User: What are the two sequences?

Reply: The target, a MerR family transcriptional regulator from Pseudomonadota, possibly just one domain: MNTTNRTVTPCVVVEEEVQFTLVELSRVCRTDVDQLVTLVMEGVLTPSGEAPERWRFGGATLRRARVALRLSRDLELNAASTALVLDLLDEIDALRSRLRCLGSD

The starting binder, a nanobody: QVKLEESGGGLVQAGGSLRLSCAASGRNVSDDNNGWFRQTPGKERELVAAIFEDGSYIHYADSVKGRFTISRDNAKSTVYLQMNSLKPEDTAVYYCAAYAKEDRYMYWGPGTQVTVSS

Backbone model:
Amino acid sequence: MNTTNRTVTPCVVVEEEVQFTLVELSRVCRTDVDQLVTLVMEGVLTPSGEAPERWRFGGATLRRARVALRLSRDLELNAASTALVLDLLDEIDALRSRLRCLGSD
Amino acid sequence: QVKLEESGGGLVQAGGSLRLSCAASGRNVSDDNNGWFRQTPGKERELVAAIFEDGSYIHYADSVKGRFTISRDNAKSTVYLQMNSLKPEDTAVYYCAAYAKEDRYMYWGPGTQVTVSS
């Protein structure tokens, strides 16, 4: 069954971004602040803000952090491998979003 | 080739001080995220302090805040950890680390032993 793409939000997604502090992100992810700082050191996470007390993490970063922590705990991946997996997962998400916009909704 | 080498470890009495140095060869540390980690036998490495490439941010683990100071001398390509008011629980092997953004790789030194006697 073919559906038109006219009744769903356009293929441009505009989201209001929820912002987390470092401490809030650590609570939601159930991990130590130091582990999250390590992910920032390794370039896996890129918060906004100049200093850690001013760092803010968007909602997309929450999912990225959770996946990175799981990859580190479960698969013991290094930073380069973790970044690669996350980039591939982001590409999969982007492709799935485009498929939904093309008519399945 | 990037190499990191720690120095300044040793035996010290509780309440004493040590200064660790981490000399980097093969790269300029001013463009890296640098850190000090420590590890006791049977436990995973834990972050002690980090200094980020923009130089504006330093992070300390709660257990060392107020007692330890991380610094960086870009001219000497050296990262320091000044450790004051040392406690027996600070006993560990201390590793310096550098994240090189161009390489997407974390470099580690071989570590230096710090032992704090009670």

User: Where does the binder sit?

Reply: It covers the target's helical stretch from Asp34 to Glu42, reaching loop residues Ala51 and Trp55 and, on another helix, Asp87. It uses framework residues and all three binding loops, CDR1 to CDR3. Numbering is sequential along each chain, with no antibody scheme. All structures and binding changes here are computed, not measured in a laboratory.

User: Replacements are in the binder, each mutant judged against the baseline, the best design so far. What does p.Asn34Gln with p.Gly55Ser do?

Reply: It is predicted to improve binding and becomes the baseline. Position 34 in CDR1 only grazes target Met41 before and after, and position 55 in CDR2 has no lasting contact either way, so the contacts don't explain the gain.

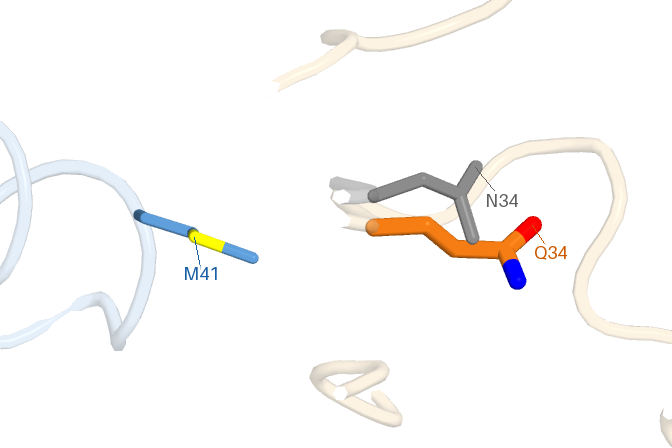
Replacement p.Asn34Gln near target Met41, with the old side chain gray, the new one orange and target residues blue. Only one of the repeated predictions is pictured each time, with dashes for its possible hydrogen bonds; the discussion ignores those that don't recur across predictions.

User: And p.Tyr99Lys with p.Arg104Tyr, in CDR3?

Reply: The pair is predicted to be tolerated, without advantage, so the baseline stays. Lys99 keeps the tyrosine's contact with target Glu42 but loses Gly43. Arg104 only brushed target Ala80, whereas Tyr104 lies against Ala80, Ala83 and Leu84 and hydrogen-bonds to Asp87. Binder Tyr105 also reaches that alanine at 80. Gains and losses may cancel.

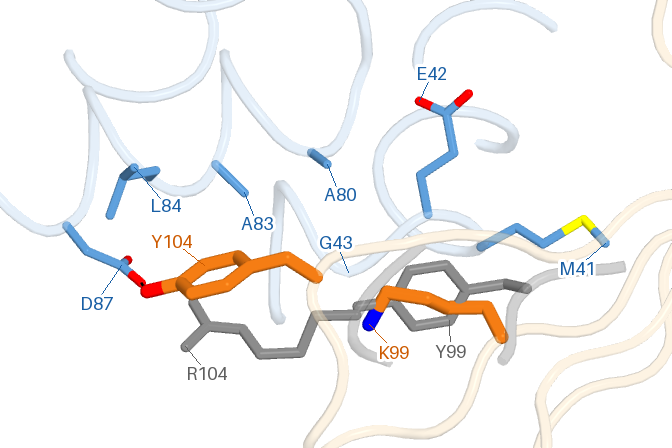
Replacements p.Arg104Tyr and p.Tyr99Lys with target Glu42, Gly43, Ala80, Ala83, Leu84 and Asp87.

User: What about p.Ala50Gln with p.Tyr57Ala, in CDR2?

Reply: Predicted affinity is much lower, and no reliable pose emerges. Ala50 lay just within reach of target Met41, and Tyr57 rested on target Ala51 and Pro52. Glutamine may crowd the interface, or the ring may be missed; the pair cannot tell us which.

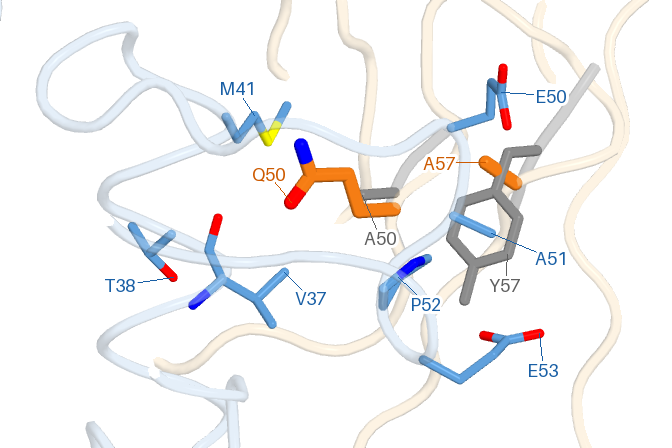
Replacements p.Tyr57Ala and p.Ala50Gln with target Met41, Ala51 and Pro52.

User: How does p.Ile58Thr fare?

Reply: It comes out ahead in the prediction and is carried forward. Ile58 in CDR2 had no stable target contact, and Thr58 merely skims target Pro52. That explains little, though a smaller, polar side chain might help the loop settle.

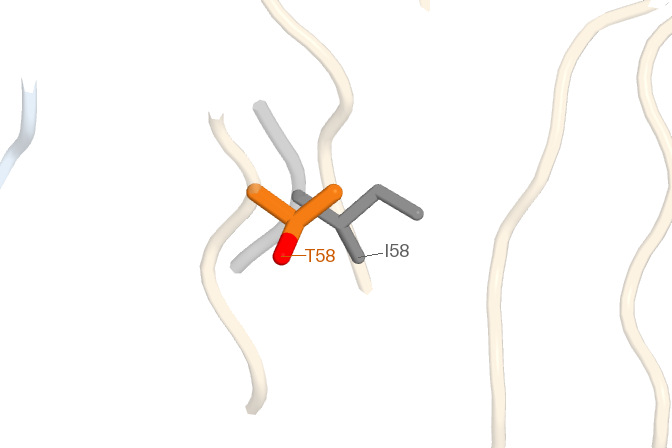
Replacement p.Ile58Thr, with no target residue close enough to draw.

User: What happens with p.Gln34Ile and p.Tyr57Arg?

Reply: They are predicted to impair binding severely. Position 34 still grazes target Met41. Tyr57 hydrogen-bonded to target Glu50 and leaned on Glu50 and Ala51, whereas Arg57 forms a salt bridge with target Glu42 in a different pose. A new charge pair need not signal a better fit.

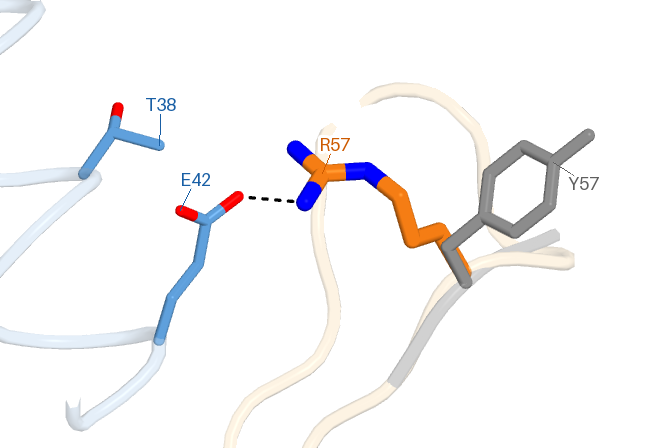
Replacement p.Tyr57Arg with target Thr38 and Glu42, the old binder laid onto the new pose.

User: And p.Phe52Ile alone?

Reply: Predicted affinity is lower. Phe52 in CDR2 nestles against target Met41, Pro52 and Trp55, while isoleucine retains only Trp55. Binder Tyr57 gains contact with the proline but loses its hydrogen bond to target Glu50. A branched side chain probably cannot cover this hydrophobic patch as a flat ring does.

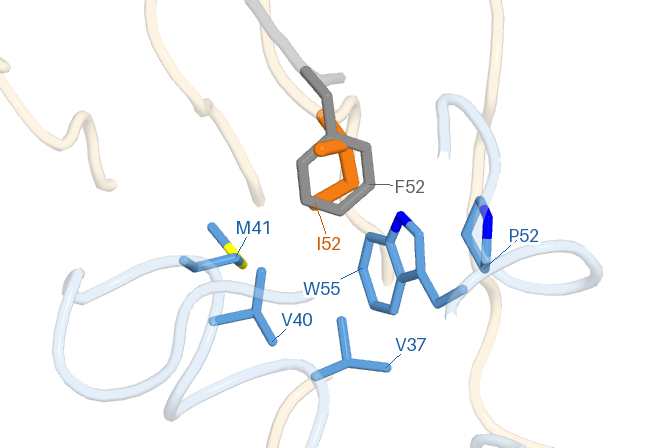
Replacement p.Phe52Ile with target Met41, Pro52 and Trp55.

User: What of p.Gly35Asn with p.Arg104Asn?

Reply: This mutant falls far behind in the prediction, with no dependable pose. Gly35 in CDR1 lightly touched target Met41, and Arg104 in this baseline makes a salt bridge with target Asp87. Short, neutral asparagine cannot reproduce that bridge, and a side chain at 35 may lack room.

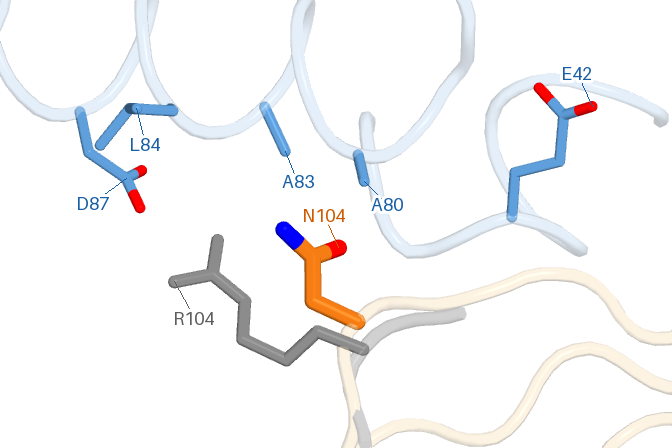
Replacement p.Arg104Asn with target Ala80 and Asp87, the mutant laid onto the baseline's pose.

User: Suppose p.Phe52Ile is combined with p.Tyr99Phe?

Reply: That is predicted to be very damaging. Ile52 holds target Met41 and Trp55 but loses Pro52, while Phe99 keeps the tyrosine's contacts with target Met41, Glu42 and Gly43. Binder Asn33 gains a hydrogen bond to the backbone of target Val40, but Tyr57 loses its bond to target Glu50, and Arg104 nears the like-charged target Arg64. The drop exceeds that of p.Phe52Ile alone, hinting that the hydroxyl at 99 helps in this setting.

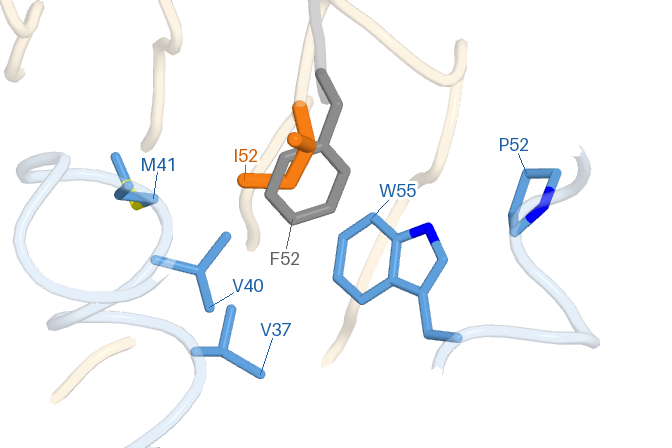
Replacement p.Phe52Ile with target Val37, Val40, Met41, Pro52 and Trp55.

User: How about p.Gln34Trp with p.His59Arg?

Reply: Predicted affinity is far lower, and the binder finds no convincing placement. Gln34 hardly met target Met41, but His59 in CDR2 hydrogen-bonded to target Asp34 and rested on Val37. Arginine suits aspartate in charge yet may be too long here; the bulky tryptophan could equally be responsible.

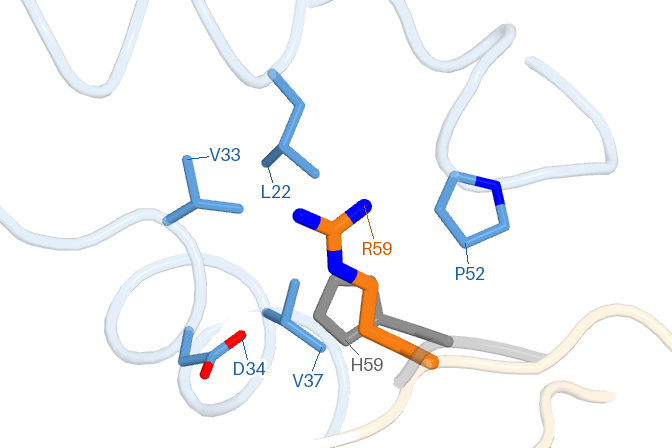
Replacement p.His59Arg with target Val33, Asp34, Val37 and Pro52.

User: And p.Gly35Tyr with p.Arg104Asn?

Reply: The pair is predicted to impair binding greatly, leaving the pose unresolved. It removes the salt bridge to target Asp87 and puts a ring where glycine skimmed target Met41. Both mutants at 35 also carry Asn104, so the two effects cannot be separated.

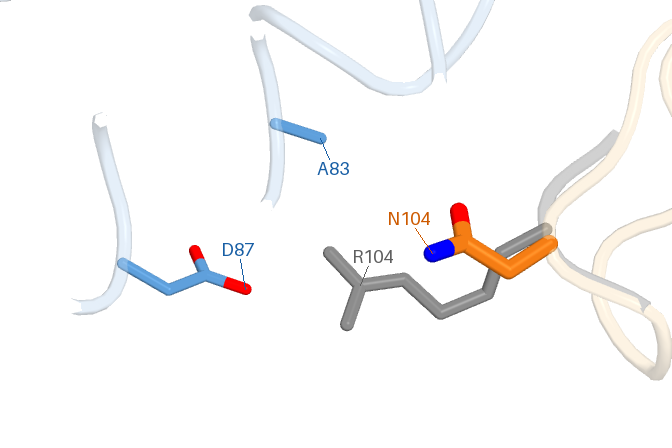
Replacement p.Arg104Asn with target Ala83 and Asp87, the mutant laid onto the baseline's pose.

User: What does p.Phe52Ala do?

Reply: It comes out far behind in the prediction, without a credible pose. A methyl group presumably cannot fill the space the ring occupied among target Met41, Pro52 and Trp55.

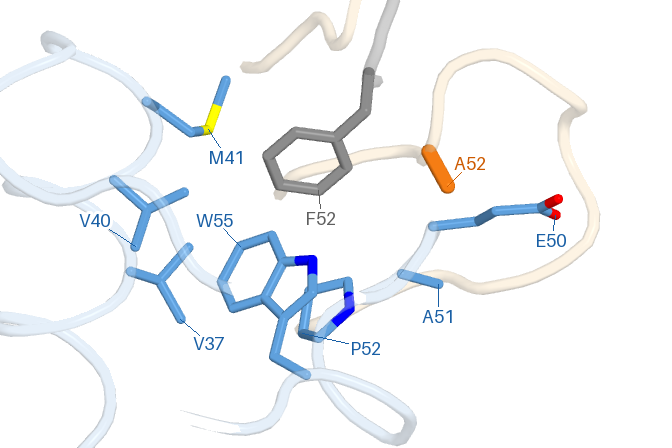
Replacement p.Phe52Ala with target Met41, Pro52 and Trp55.

User: And p.Phe52Met?

Reply: Predicted affinity is much lower. Methionine still reaches target Met41 and Trp55 but loses Pro52, and binder Tyr57 loses its hydrogen bond to target Glu50. Hydrophobicity alone seems insufficient without the ring's rigid shape.

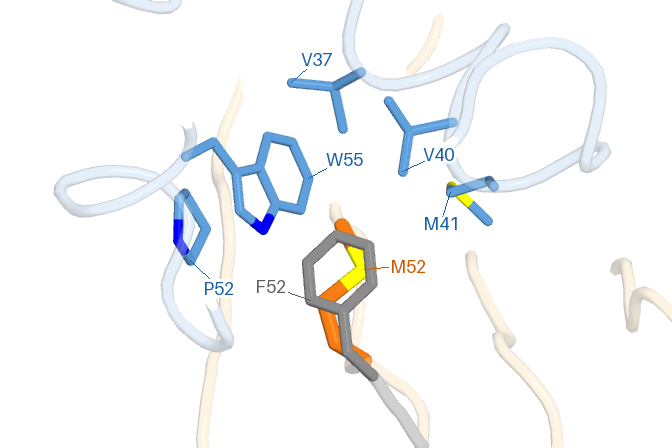
Replacement p.Phe52Met with target Met41, Pro52 and Trp55.

User: What about p.Asn33Gly with p.Tyr99Pro?

Reply: Together they are predicted to be damaging. Asn33 in CDR1 lay against target Met41 and hydrogen-bonded to its backbone, while Tyr99 covered target Met41, Glu42 and Gly43. Both new residues only brush the methionine. Binder Tyr57 lets go of target Glu50, and like charges approach: binder Glu53 to target Glu50, and binder Arg104 to target Arg64. Lost packing and repulsion may both contribute.

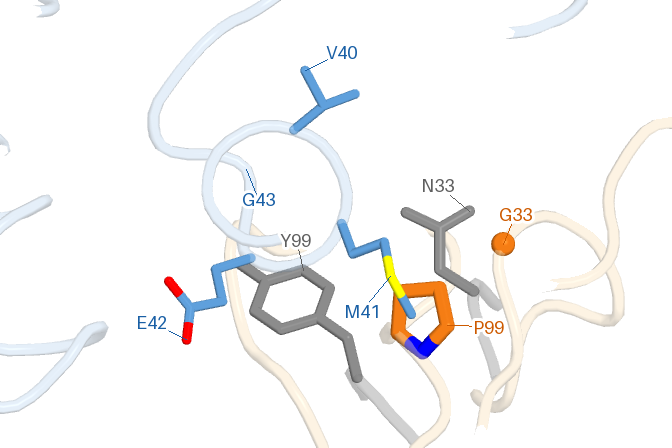
Replacements p.Tyr99Pro and p.Asn33Gly with target Met41, Glu42 and Gly43.

User: How does p.Phe52Tyr compare?

Reply: It is predicted to impair binding sharply, and no trustworthy pose remains. Tyrosine adds only a hydroxyl, which suggests that the patch formed by target Met41, Pro52 and Trp55 lacks room or a polar partner for it.

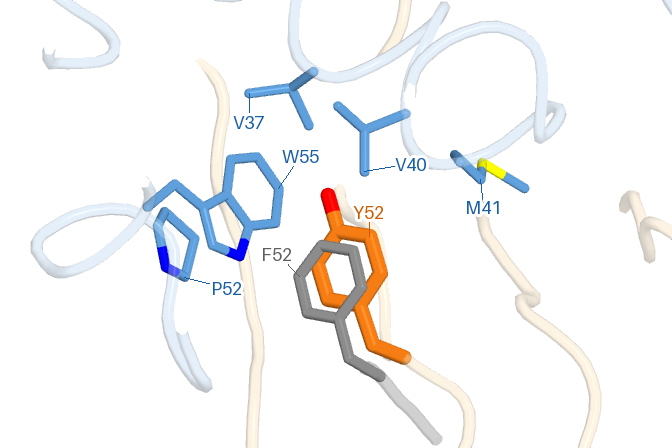
Replacement p.Phe52Tyr with target Val37, Val40, Met41, Pro52 and Trp55.

User: And p.Phe52Asp?

Reply: Predicted affinity is far lower. The binder adopts another pose, where Asp52 has no persistent contact in place of the ring's hold on target Met41, Pro52 and Trp55. Burying a charge among those nonpolar residues would probably be costly.

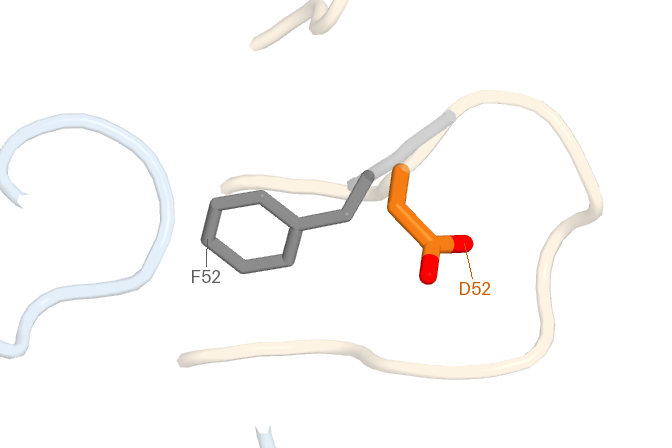
Replacement p.Phe52Asp, the old binder laid onto the new pose, with no target residue close enough to draw.

User: What happens with p.Glu53Gly and p.Tyr57Gly, in CDR2?

Reply: The pair is predicted to be advantageous and becomes the baseline. Position 53 has no steady contact before or after. Gly57 gives up the tyrosine's hold on target Glu50 and only skims Ala51 and Pro52. However, binder Ser55 now rests on target Glu50 and hydrogen-bonds to its backbone, and Phe52 gains target Val40. The glycines may let the loop settle closer, and removing a negative charge near the target's glutamate could help; neither replacement can be credited alone.

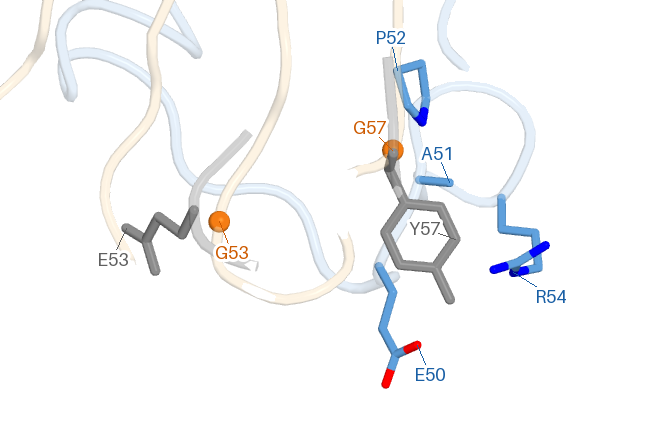
Replacements p.Tyr57Gly and p.Glu53Gly with target Glu50, Ala51, Pro52 and Arg54.

User: What about p.Phe52Ile with p.Met106Arg?

Reply: This mutant comes out behind in the prediction. Ile52 keeps target Pro52 and Trp55 but loses Val37, Val40 and Met41. In CDR3, Met106 touched target Met41 and Glu42; Arg106 keeps only the glutamate, adding a salt bridge. Binder Ser55 also stops packing against target Glu50. The bridge apparently does not offset the lost packing.

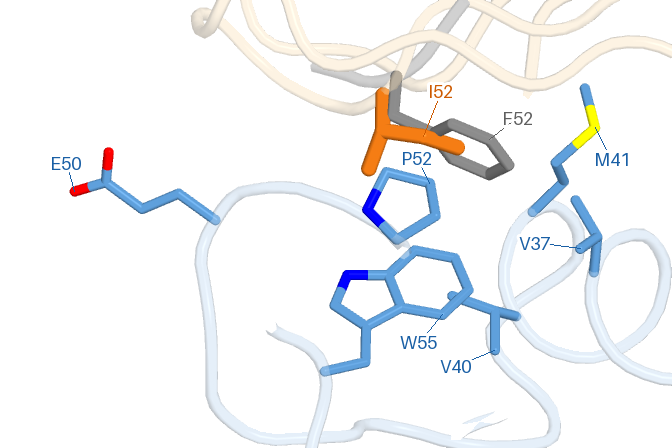
Replacement p.Phe52Ile with target Val37, Val40, Met41, Pro52 and Trp55.

User: And p.Ala50Val with p.Ser55Ala?

Reply: Predicted affinity is about unchanged, so the baseline stays. Val50 presses on target Met41, which alanine only grazed, and binder Tyr99 gains a hydrogen bond to the backbone of target Glu42. Ala55 loses the serine's contacts with target Glu50, so the changes may balance.

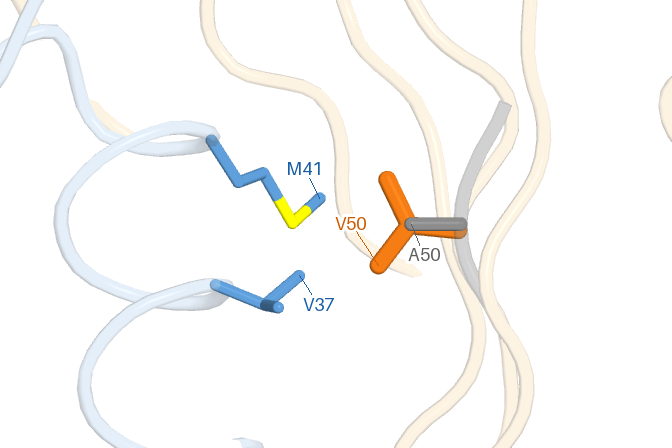
Replacement p.Ala50Val with target Val37 and Met41.

User: Which design is best overall?

Reply: The one carrying p.Asn34Gln, p.Glu53Gly, p.Gly55Ser, p.Tyr57Gly and p.Ile58Thr. It comes out far ahead of the start in the prediction, though its modelled interface is only moderately confident.

Its sequence: QVKLEESGGGLVQAGGSLRLSCAASGRNVSDDNQGWFRQTPGKERELVAAIFGDSSGTHYADSVKGRFTISRDNAKSTVYLQMNSLKPEDTAVYYCAAYAKEDRYMYWGPGTQVTVSS

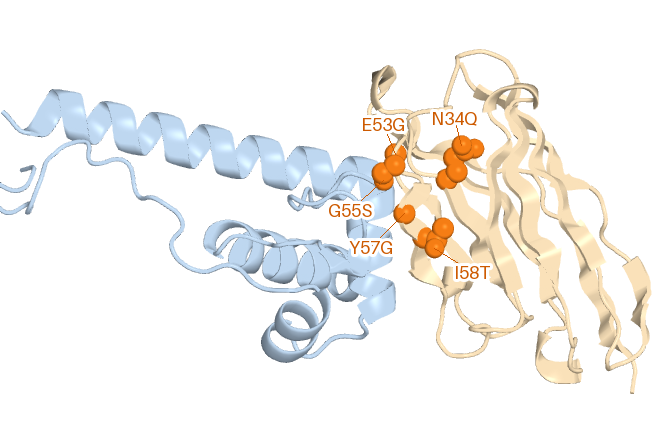
The final complex, target pale blue and binder pale orange, with side chains that differ from the start as orange spheres.

User: What does this target want from a binder?

Reply: The predictions favor nonpolar packing around target Met41, above all from phenylalanine at binder position 52, which also meets target Val37, Val40, Pro52 and Trp55. Every substitute tried there, even tyrosine, lowers predicted affinity. Binder Phe37, Leu47, Tyr99 and Met106 complete the cover over the target helix, though the first two, both framework residues, are never varied.

Around that core, the favored design has polar contacts: binder Asn33 to the backbone of target Val40, Ser55 to the backbone of target Glu50, His59 to target Asp34, and Arg104 to target Asp87. Alanine at 55 and tyrosine at 104 are each tolerated within a pair. In CDR2, the predictions favor threonine at 58, glycines together at 53 and 57, and a small nonpolar residue at 50.

On the weaker evidence of paired replacements, avoid larger side chains at 35, glutamine at 50, arginine at 57 or 59, asparagine at 104, and stripping the side chains at 33 and 99 away from target Met41.